The target is the NlpC/P60 domain-containing protein from Priestia koreensis.

Target sequence: MSTETLKNLGSPVPVSDMQPGDLVFFDTYKKDGHVGIYAGNGKFLECQGKTGVYIADMSKGYFQRKFNGRVRRI

Starting nanobody, numbered sequentially along the chain: EVQLVESGGGLVQAGGSLGLSCSASGLNFRYNVLGWYRQAPGKQREFVARIEYDGSTNYADTVKGRFTISRDNAKNTVYLQMNSLKPEDTAVYYCSSRFGRDLHYWGQGTLVTVSS

Modelled complex:
Amino acid sequence: MSTETLKNLGSPVPVSDMQPGDLVFFDTYKKDGHVGIYAGNGKFLECQGKTGVYIADMSKGYFQRKFNGRVRRI
Amino acid sequence: EVQLVESGGGLVQAGGSLGLSCSASGLNFRYNVLGWYRQAPGKQREFVARIEYDGSTNYADTVKGRFTISRDNAKNTVYLQMNSLKPEDTAVYYCSSRFGRDLHYWGQGTLVTVSS
């Protein structure tokens, strides 16, 4: 499933109201090129190809810089 | 490690002005809700001012028209300009940063004393 389909799923959510379970979007190689599920405490779940689901940090470092403020609630 | 450090507190006479600032290390304010709270001796911490990512602001009724919150994301800093100060504004002032609904950071506080 492409990030283009996911970026319009559900309802838009302000970052200030973001909670676990919300979709979070990042500008990697392209705008909205990476998506994950917010897991609380600045963490989110992502898939990396066939290797599985990983927990990453969006409150600092690489993903903080790439986070674009788009949040969707299903 | 995340640290928020307030500065600018001090003693000021009633009717005077004082500017507070709060700088962050270990995080970037870009998408955070920033705020100022205060706590007078023997009282609970109370809301003073809040500024959203988009720049929209909200103030406690007791400070509206006298205090101005602002942010400079490039300097990773939030400010509180306090004008027309009153003795009841005496308190320790804390800055805060909130990411989403659930990740909160607080500074250690800076004392503001307003003498009559």
């Amino acid at each position: 499933m492409s990030t283009e389909t996911l970026k319009n799923l559900g309802s838009p959510v302000p970052v200030s109201d973001m909670q676990p379970g919300d979709l979070v979007f990042f500008d990697t190689y392209k705008k909205d090129g990476h998506v994950g599920i917010y897991a609380g405490n600045g963490k989110f779940l992502e898939c990396q190809g066939k290797t599985g689901v990983y927990i990453a940090d969006m409150s600092k470092g690489y993903f903080q810089r790439k986070f674009n403020g788009r949040v969707r609630r299903i | 490690e995340v640290q928020l450090v307030e500065s600018g507190g001090g003693l000021v006479q009633a009717g005077g002005s004082l500017g507070l600032s709060c700088s962050a290390s270990g995080l970037n304010f870009r998408y955070n809700v920033l705020g100022w709270y205060r706590q007078a001796p023997g009282k609970q911490r109370e809301f003073v001012a809040r500024i959203e990512y988009d720049g929209s602001t909200n103030y406690a009724d007791t400070v509206k028209g006298r205090f101005t919150i602002s942010r400079d994301n490039a300097k990773n800093t939030v400010y509180l300009q306090m004008n027309s100060l009153k003795p009841e504004d005496t308190a320790v002032y804390y800055c805060s940063s909130r990411f989403g609904r659930d990740l909160h950071y607080w500074g250690q506080g800076t004392l503001v004393t307003v003498s009559s």

All structures and changes in binding described here come from computation, and none was measured.

## Mutant 1: Asn28Pro + Arg101Glu

Asn28Pro + Arg101Glu is predicted to bind far worse than the starting nanobody, which stays the template. The mutant cannot be placed reliably on the target. In the template, Asn28 in CDR1 only grazes target Gln64, while Arg101 in CDR3 forms a salt bridge with target Asp17 and a backbone hydrogen bond with Met18. Glutamate may be repelled by Asp17, and proline may distort CDR1, but their effects cannot be separated.

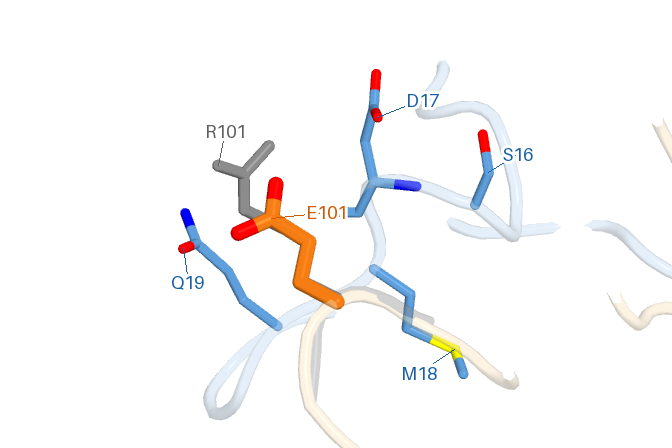
Arg101Glu beside target Asp17 and Met18, with the old side chain gray, the new one orange and target residues blue. Each close-up shows one of several predicted models, with close polar atoms joined by dashes; the discussion ignores those that don't recur across predictions.

## Mutant 2: Tyr31Gln

Tyr31Gln is predicted to impair binding and is dropped. Tyr31 in CDR1 lies against target Val15, Phe67, Asn68 and Gly69 and hydrogen-bonds to the Asn68 backbone. Glutamine keeps contact only with Phe67, bonding to its backbone. A new hydrogen bond from binder Glu52 to target Ser16 does not compensate, which suggests that this patch needs the broad face of a ring.

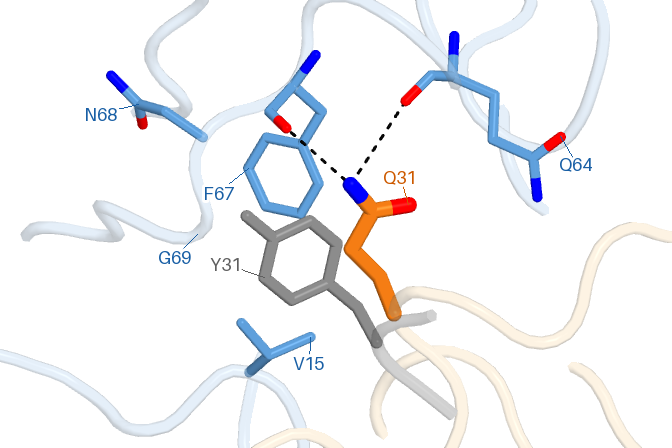
Tyr31Gln with target Val15, Phe67, Asn68 and Gly69.

## Mutant 3: Leu103Phe

Leu103Phe leaves predicted binding about the same, so the template stands. Leu103 in CDR3 touches target Asn41, and the larger phenylalanine also reaches Gly42 and Ser59. Binder Phe99 and Tyr105 gain contact with Ser59 too. However, binder Val33 leaves target Ser16, and the hydrogen bonds from binder Arg101 to target Met18 and binder Asp102 to target Tyr38 disappear. Gains and losses appear to cancel.

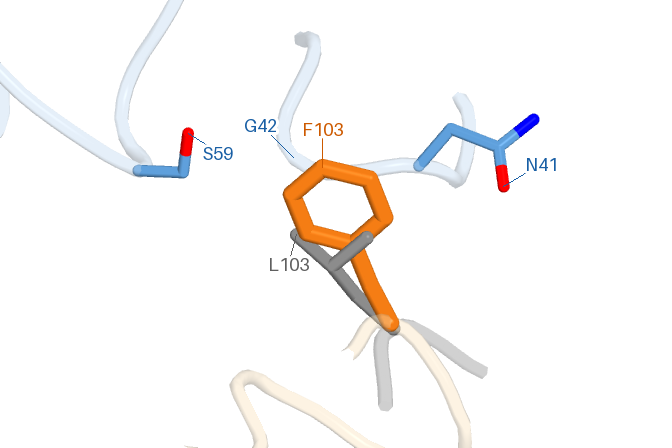
Leu103Phe with target Asn41, Gly42 and Ser59.

## Mutant 4: Arg30Tyr

Arg30Tyr is predicted to be tolerated, without a gain that would change the template. Arg30 in CDR1 hydrogen-bonds to the backbone of target Arg65, whereas tyrosine makes no lasting contact. That bond seems to contribute little.

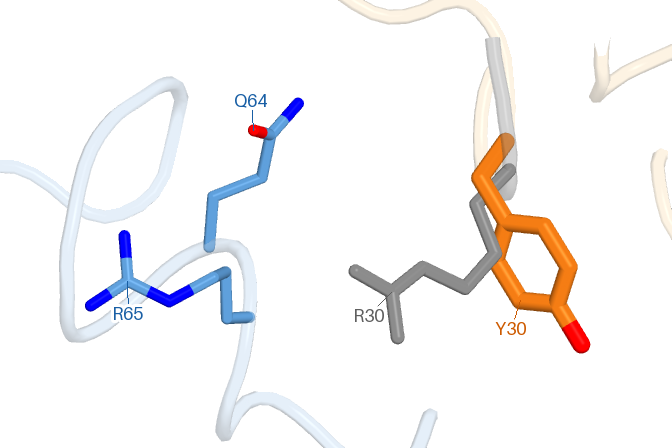
Arg30Tyr near target Gln64 and Arg65.

## Mutant 5: Arg101Phe

For Arg101Phe the predicted effect is negative, and the template is kept. Phenylalanine preserves the backbone hydrogen bond with target Met18 but gives up the Asp17 salt bridge and rests against Gln19 instead. Binder Phe99 gains contact with target Ser59. The cost could come from the lost charge or from placing a rigid ring among polar side chains.

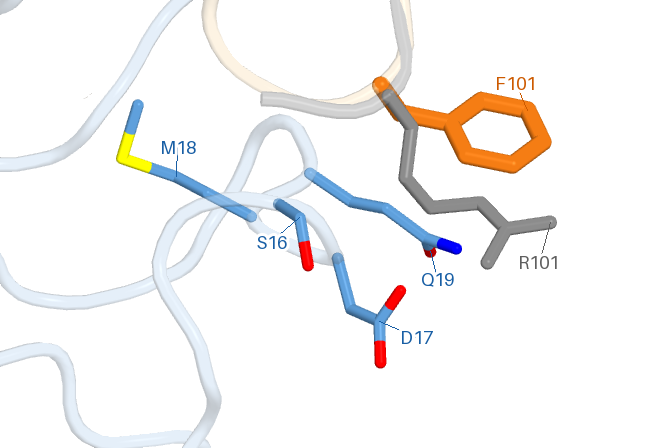
Arg101Phe with target Asp17, Met18 and Gln19.

## Mutant 6: Tyr31Phe + Val33Ser

Tyr31Phe + Val33Ser makes little difference to predicted binding and is not adopted. Phenylalanine covers the same target residues as tyrosine (Val15, Phe67, Asn68 and Gly69) without the hydrogen bond to Asn68. Serine, also in CDR1, loses the valine's contact with target Ser16. Alongside Tyr31Gln, this suggests that the ring at position 31 matters more than its hydroxyl.

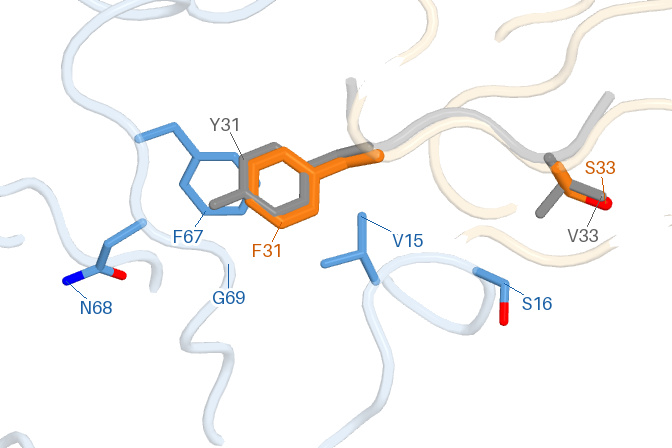
Tyr31Phe + Val33Ser with target Val15, Ser16, Phe67, Asn68 and Gly69.

## Mutant 7: Arg101Ser

Arg101Ser is predicted to be neutral, and arginine stays in the template. Serine loses the salt bridge with target Asp17, but retains the backbone pairing with Met18 and adds a hydrogen bond to that residue's main chain. Binder Phe99 again reaches target Ser59. The salt bridge thus looks replaceable, and the trouble with phenylalanine more likely lies in its ring.

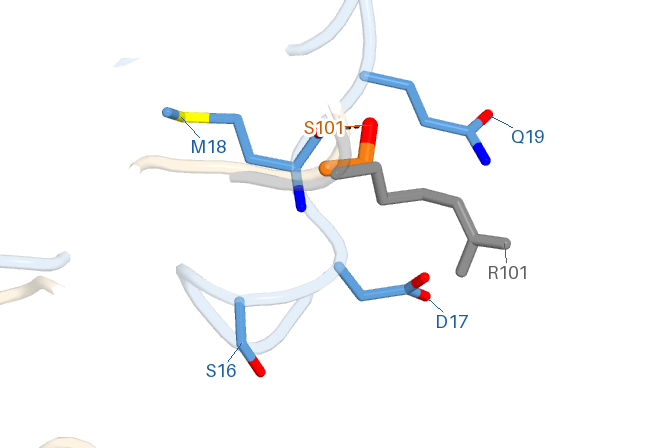
Arg101Ser with target Asp17 and Met18.

## Mutant 8: Gly100Phe + Asp102Leu

Gly100Phe + Asp102Leu is predicted to be severely damaging and is discarded. No dependable binding arrangement emerges. In the template's CDR3, Gly100 lightly brushes target Val15, Ser16 and Met18, while Asp102 touches Gly40 and hydrogen-bonds to Tyr38 and the Asn41 backbone. Phenylalanine may not fit where glycine sat, and leucine's side chain cannot form hydrogen bonds. Either could be responsible.

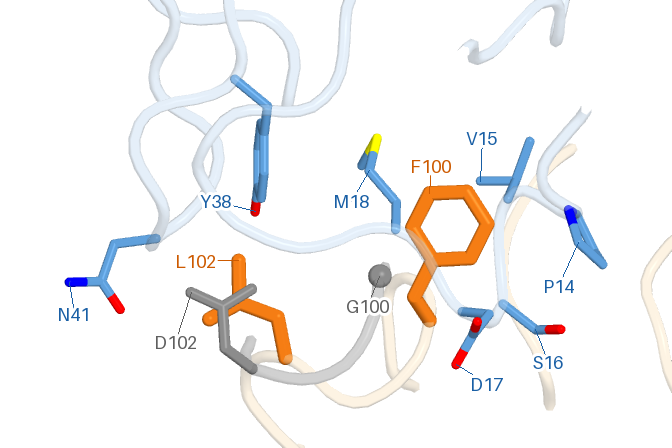
Gly100Phe + Asp102Leu laid onto the template's pose, near target Val15, Ser16, Met18, Tyr38 and Asn41.

## Mutant 9: Arg98Lys

With Arg98Lys, predicted binding is essentially unchanged, as is the template. Arg98 in CDR3 hydrogen-bonds to the backbone of target Ser16. The shorter lysine keeps the positive charge but only skims Ser16, so this bond appears dispensable by itself.

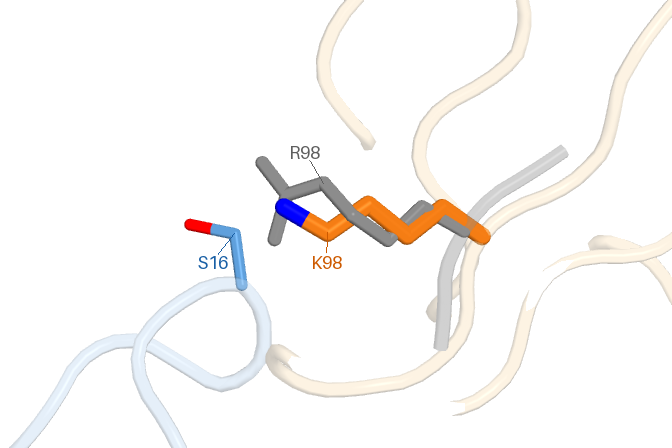
Arg98Lys beside target Ser16.

## Mutant 10: Tyr31Trp

Tyr31Trp is predicted to bind better and becomes the template. Tryptophan sits against target Val15, Phe67, Asn68 and Gly69, as tyrosine did. The hydrogen bond to Asn68 is gone, and binder Phe99 loses contact with target Phe67. The larger ring probably covers this patch more fully, which fits the series: glutamine is predicted to do worst, phenylalanine and tyrosine similarly, and tryptophan best.

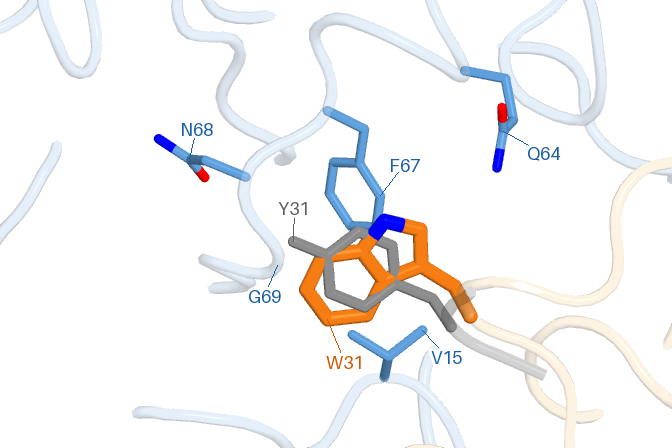
Tyr31Trp with target Val15, Phe67, Asn68 and Gly69.

## Mutant 11: Asn28Ala + Arg101Val

Asn28Ala + Arg101Val is predicted to be tolerated but no better than the Trp31 template, which is retained. Asn28 now rests against target Gln64, whereas alanine makes only glancing contact with Gln64 and Ser59. Valine gives up the salt bridge, yet touches target Asp17, Met18 and Gln19 and keeps the backbone bond with Met18. As with serine, a compact residue seems to suffice at position 101.

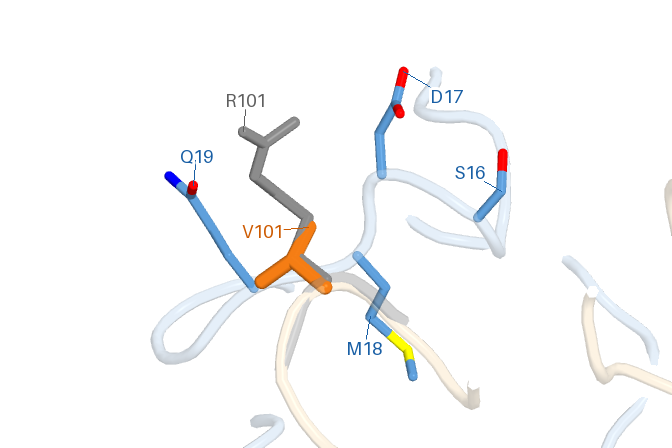
Arg101Val with target Asp17, Met18 and Gln19.

## Mutant 12: Gly100Ala

The modelled interface improves with Gly100Ala, which joins the template. Glycine made only faint contact with target Val15, Ser16 and Met18, while alanine's methyl group settles against Met18 and Tyr38. It probably fills a small hydrophobic gap, and may also make CDR3 less flexible.

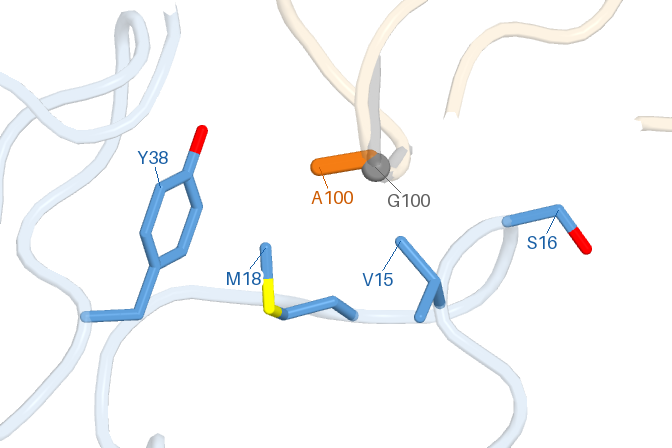
Gly100Ala with target Val15, Ser16, Met18 and Tyr38.

## Mutant 13: Gly26Asp + Ala100Val

Gly26Asp + Ala100Val is predicted to impair binding greatly, so neither is kept. Position 26 in CDR1 hardly reaches target Lys60 as either residue. Valine touches target Met18 and Tyr38 as alanine did, but its neighbours lose their hold: binder Arg98 and Arg101 no longer hydrogen-bond to target Ser16 and Met18, and binder Asp102 leaves target Gly40. The branched side chain may push CDR3 out of place, although a cost from Gly26Asp cannot be excluded.

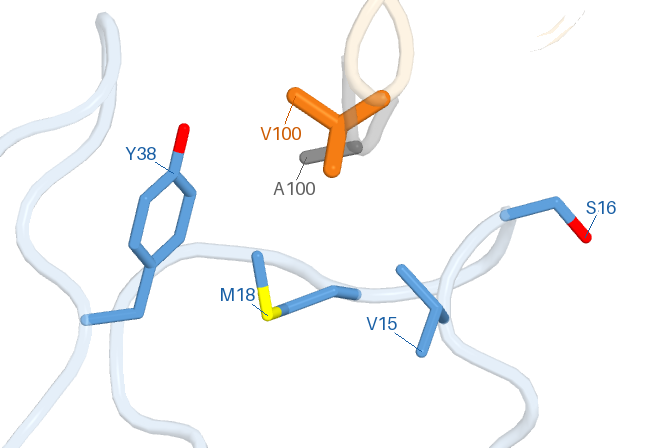
Ala100Val with target Ser16, Met18 and Tyr38.

## Mutant 14: Asn28Ser + Asp54Arg

The predicted effect of Asn28Ser + Asp54Arg is positive, and both are carried forward. Where asparagine simply lay against target Gln64, serine forms a hydrogen bond with it. Position 54 in CDR2 has no persistent target contact before or after its charge reverses. The new bond is the visible explanation, but neither substitution is tested alone, so the credit belongs to the pair.

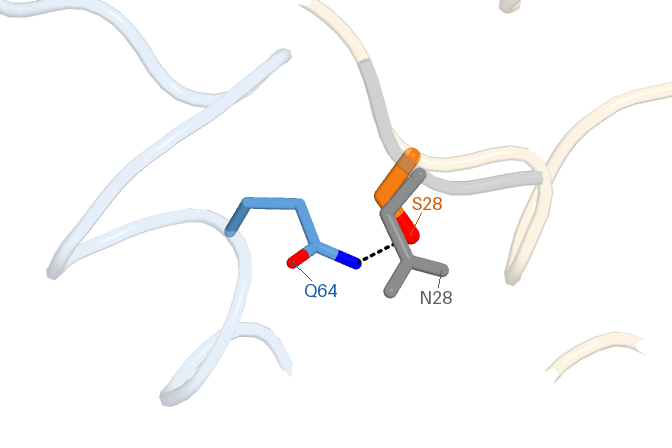
Asn28Ser beside target Gln64.

## Mutant 15: Tyr53Phe + Arg101Gln

With Tyr53Phe + Arg101Gln the modelled interface deteriorates, and the template is left as it is. In this template, Tyr53 in CDR2 lies against target Val15 and Ser16 and hydrogen-bonds to the Val15 backbone. Phenylalanine retains only the packing with Val15. Glutamine keeps the backbone bond with target Met18, but loses arginine's salt bridge with Asp17 and hydrogen bond with Gln19, while removing a positive charge near target Arg73. Since position 101 has tolerated uncharged residues, the missing tyrosine hydroxyl is the likelier cause.

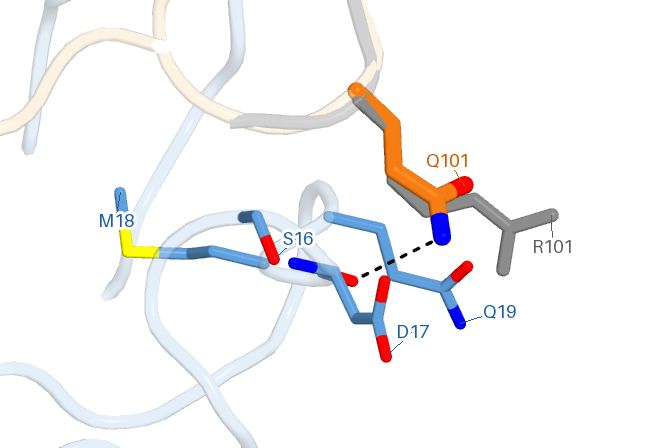
Arg101Gln with target Asp17, Met18 and Gln19.

## Mutant 16: Tyr53Gln + Arg101Trp

Tyr53Gln + Arg101Trp is predicted to bind much worse and is set aside. Glutamine loses the hydrogen bond to target Val15 and only grazes Val15 and Ser16. Tryptophan keeps the backbone bond with target Met18 but leaves Asp17, lying against Gln19 and Pro20. Binder Phe99 gains contact with target Ser59, while binder Asp102 stops packing against target Tyr38. Both substitutions may contribute, and the result echoes that of phenylalanine at position 101.

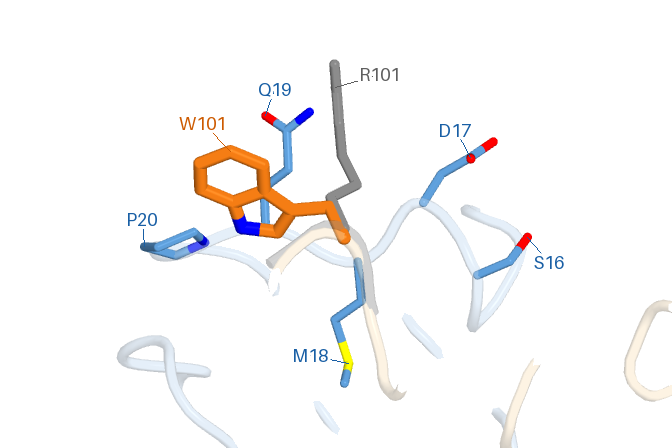
Arg101Trp with target Asp17, Met18, Gln19 and Pro20.

## Mutant 17: Arg101Val

Arg101Val alone has no clear effect on predicted binding, so the template keeps arginine. Valine contacts target Asp17, Met18 and Gln19 and preserves the backbone bond with Met18. Losing the salt bridge and the hydrogen bond to Gln19 may be offset by that packing and by relief of repulsion from target Arg73.

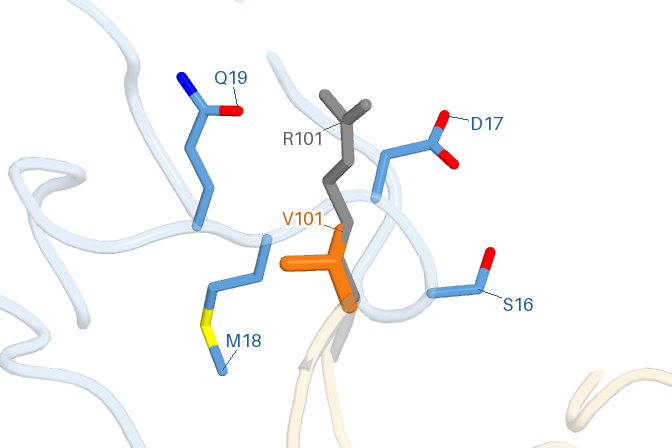
Arg101Val with target Ser16, Asp17, Met18 and Gln19.

## Mutant 18: Tyr53Arg + Leu103Asn

Tyr53Arg + Leu103Asn is predicted to be damaging and is not carried forward. Arginine loses the tyrosine's hold on target Val15 and Ser16. Asparagine keeps leucine's contact with target Asn41 and adds Gly42. Binder Ser28 gains a backbone hydrogen bond to target Gln64, and binder Phe99 shifts from target Tyr38 toward Val15 and Ser59. Every mutant that replaces Tyr53 is predicted to bind worse, which implicates that residue, though each carries a second substitution.

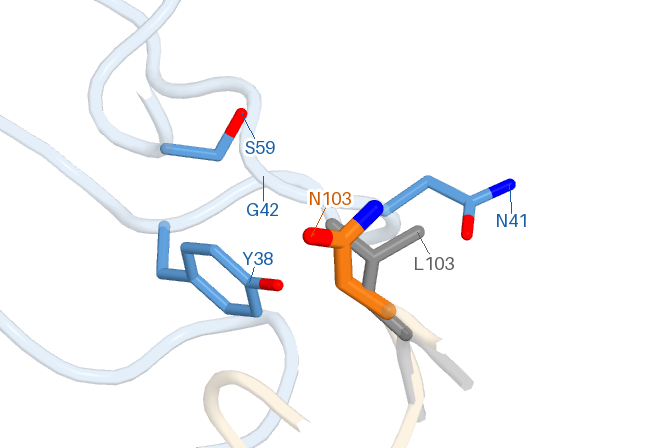
Leu103Asn with target Tyr38, Asn41, Gly42 and Ser59.

## Mutant 19: Leu103Phe + Tyr105His

Leu103Phe + Tyr105His is predicted to be advantageous and becomes the template. Phenylalanine extends the contact from target Asn41 to Gly42, and binder Ser28 gains a backbone hydrogen bond with target Ser59. Neither tyrosine nor histidine at position 105 in CDR3 engages the target consistently. Leu103Phe alone was neutral in the starting nanobody, where it disrupted CDR3 hydrogen bonds that survive here. The difference could come from His105 or from the substitutions adopted since.

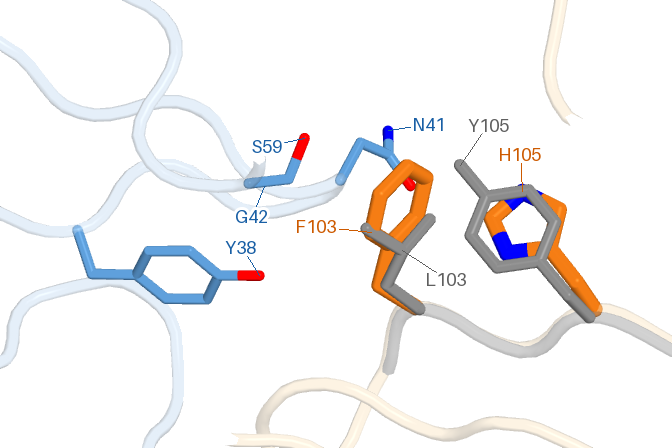
Leu103Phe + Tyr105His with target Tyr38, Asn41, Gly42 and Ser59.

## The resulting design

The best design carries Asn28Ser + Tyr31Trp + Asp54Arg + Gly100Ala + Leu103Phe + Tyr105His. It is predicted to bind far better than the starting nanobody, and its interface is modelled with confidence.

Final sequence: EVQLVESGGGLVQAGGSLGLSCSASGLSFRWNVLGWYRQAPGKQREFVARIEYRGSTNYADTVKGRFTISRDNAKNTVYLQMNSLKPEDTAVYYCSSRFARDFHHWGQGTLVTVSS

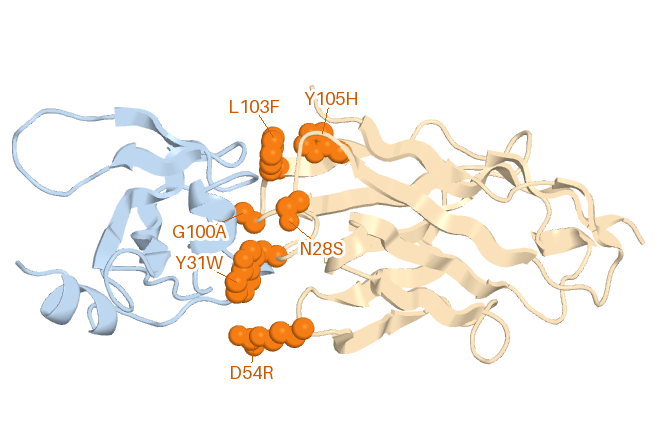
The final complex, with the target pale blue, the binder pale orange and side chains that differ from the start as orange spheres.

## What the target wants from a binder

The predictions favor a large aromatic residue at binder position 31, with tryptophan the best tried, covering target Val15, Phe67, Asn68 and Gly69. They also appear to favor tyrosine at 53, which offers both a ring and a hydrogen bond to target Val15. Serine at 28 suits target Gln64, though its benefit is seen only together with Arg54.

In CDR3, Phe99, which is never varied, lies against target Met18, Tyr38, Gly42 and Met58. Beside it, the predictions favor alanine at 100, just large enough to reach target Met18 and Tyr38. Position 101 pairs with the Met18 backbone and accepts arginine, serine or valine, so the salt bridge with target Asp17 looks optional. Asp102 supplies hydrogen bonds to target Tyr38 and Asn41, and phenylalanine at 103 covers target Asn41 and Gly42, with a gain seen only alongside His105. Binder positions 30, 33 and 98 tolerate the replacements tried.

The clearest things to avoid are glutamine in place of the ring at 31 and an aromatic residue at 101. On the weaker evidence of paired substitutions, the predictions also disfavor anything larger than alanine at 100, replacing Tyr53 or Asp102, glutamate at 101, proline at 28 and aspartate at 26.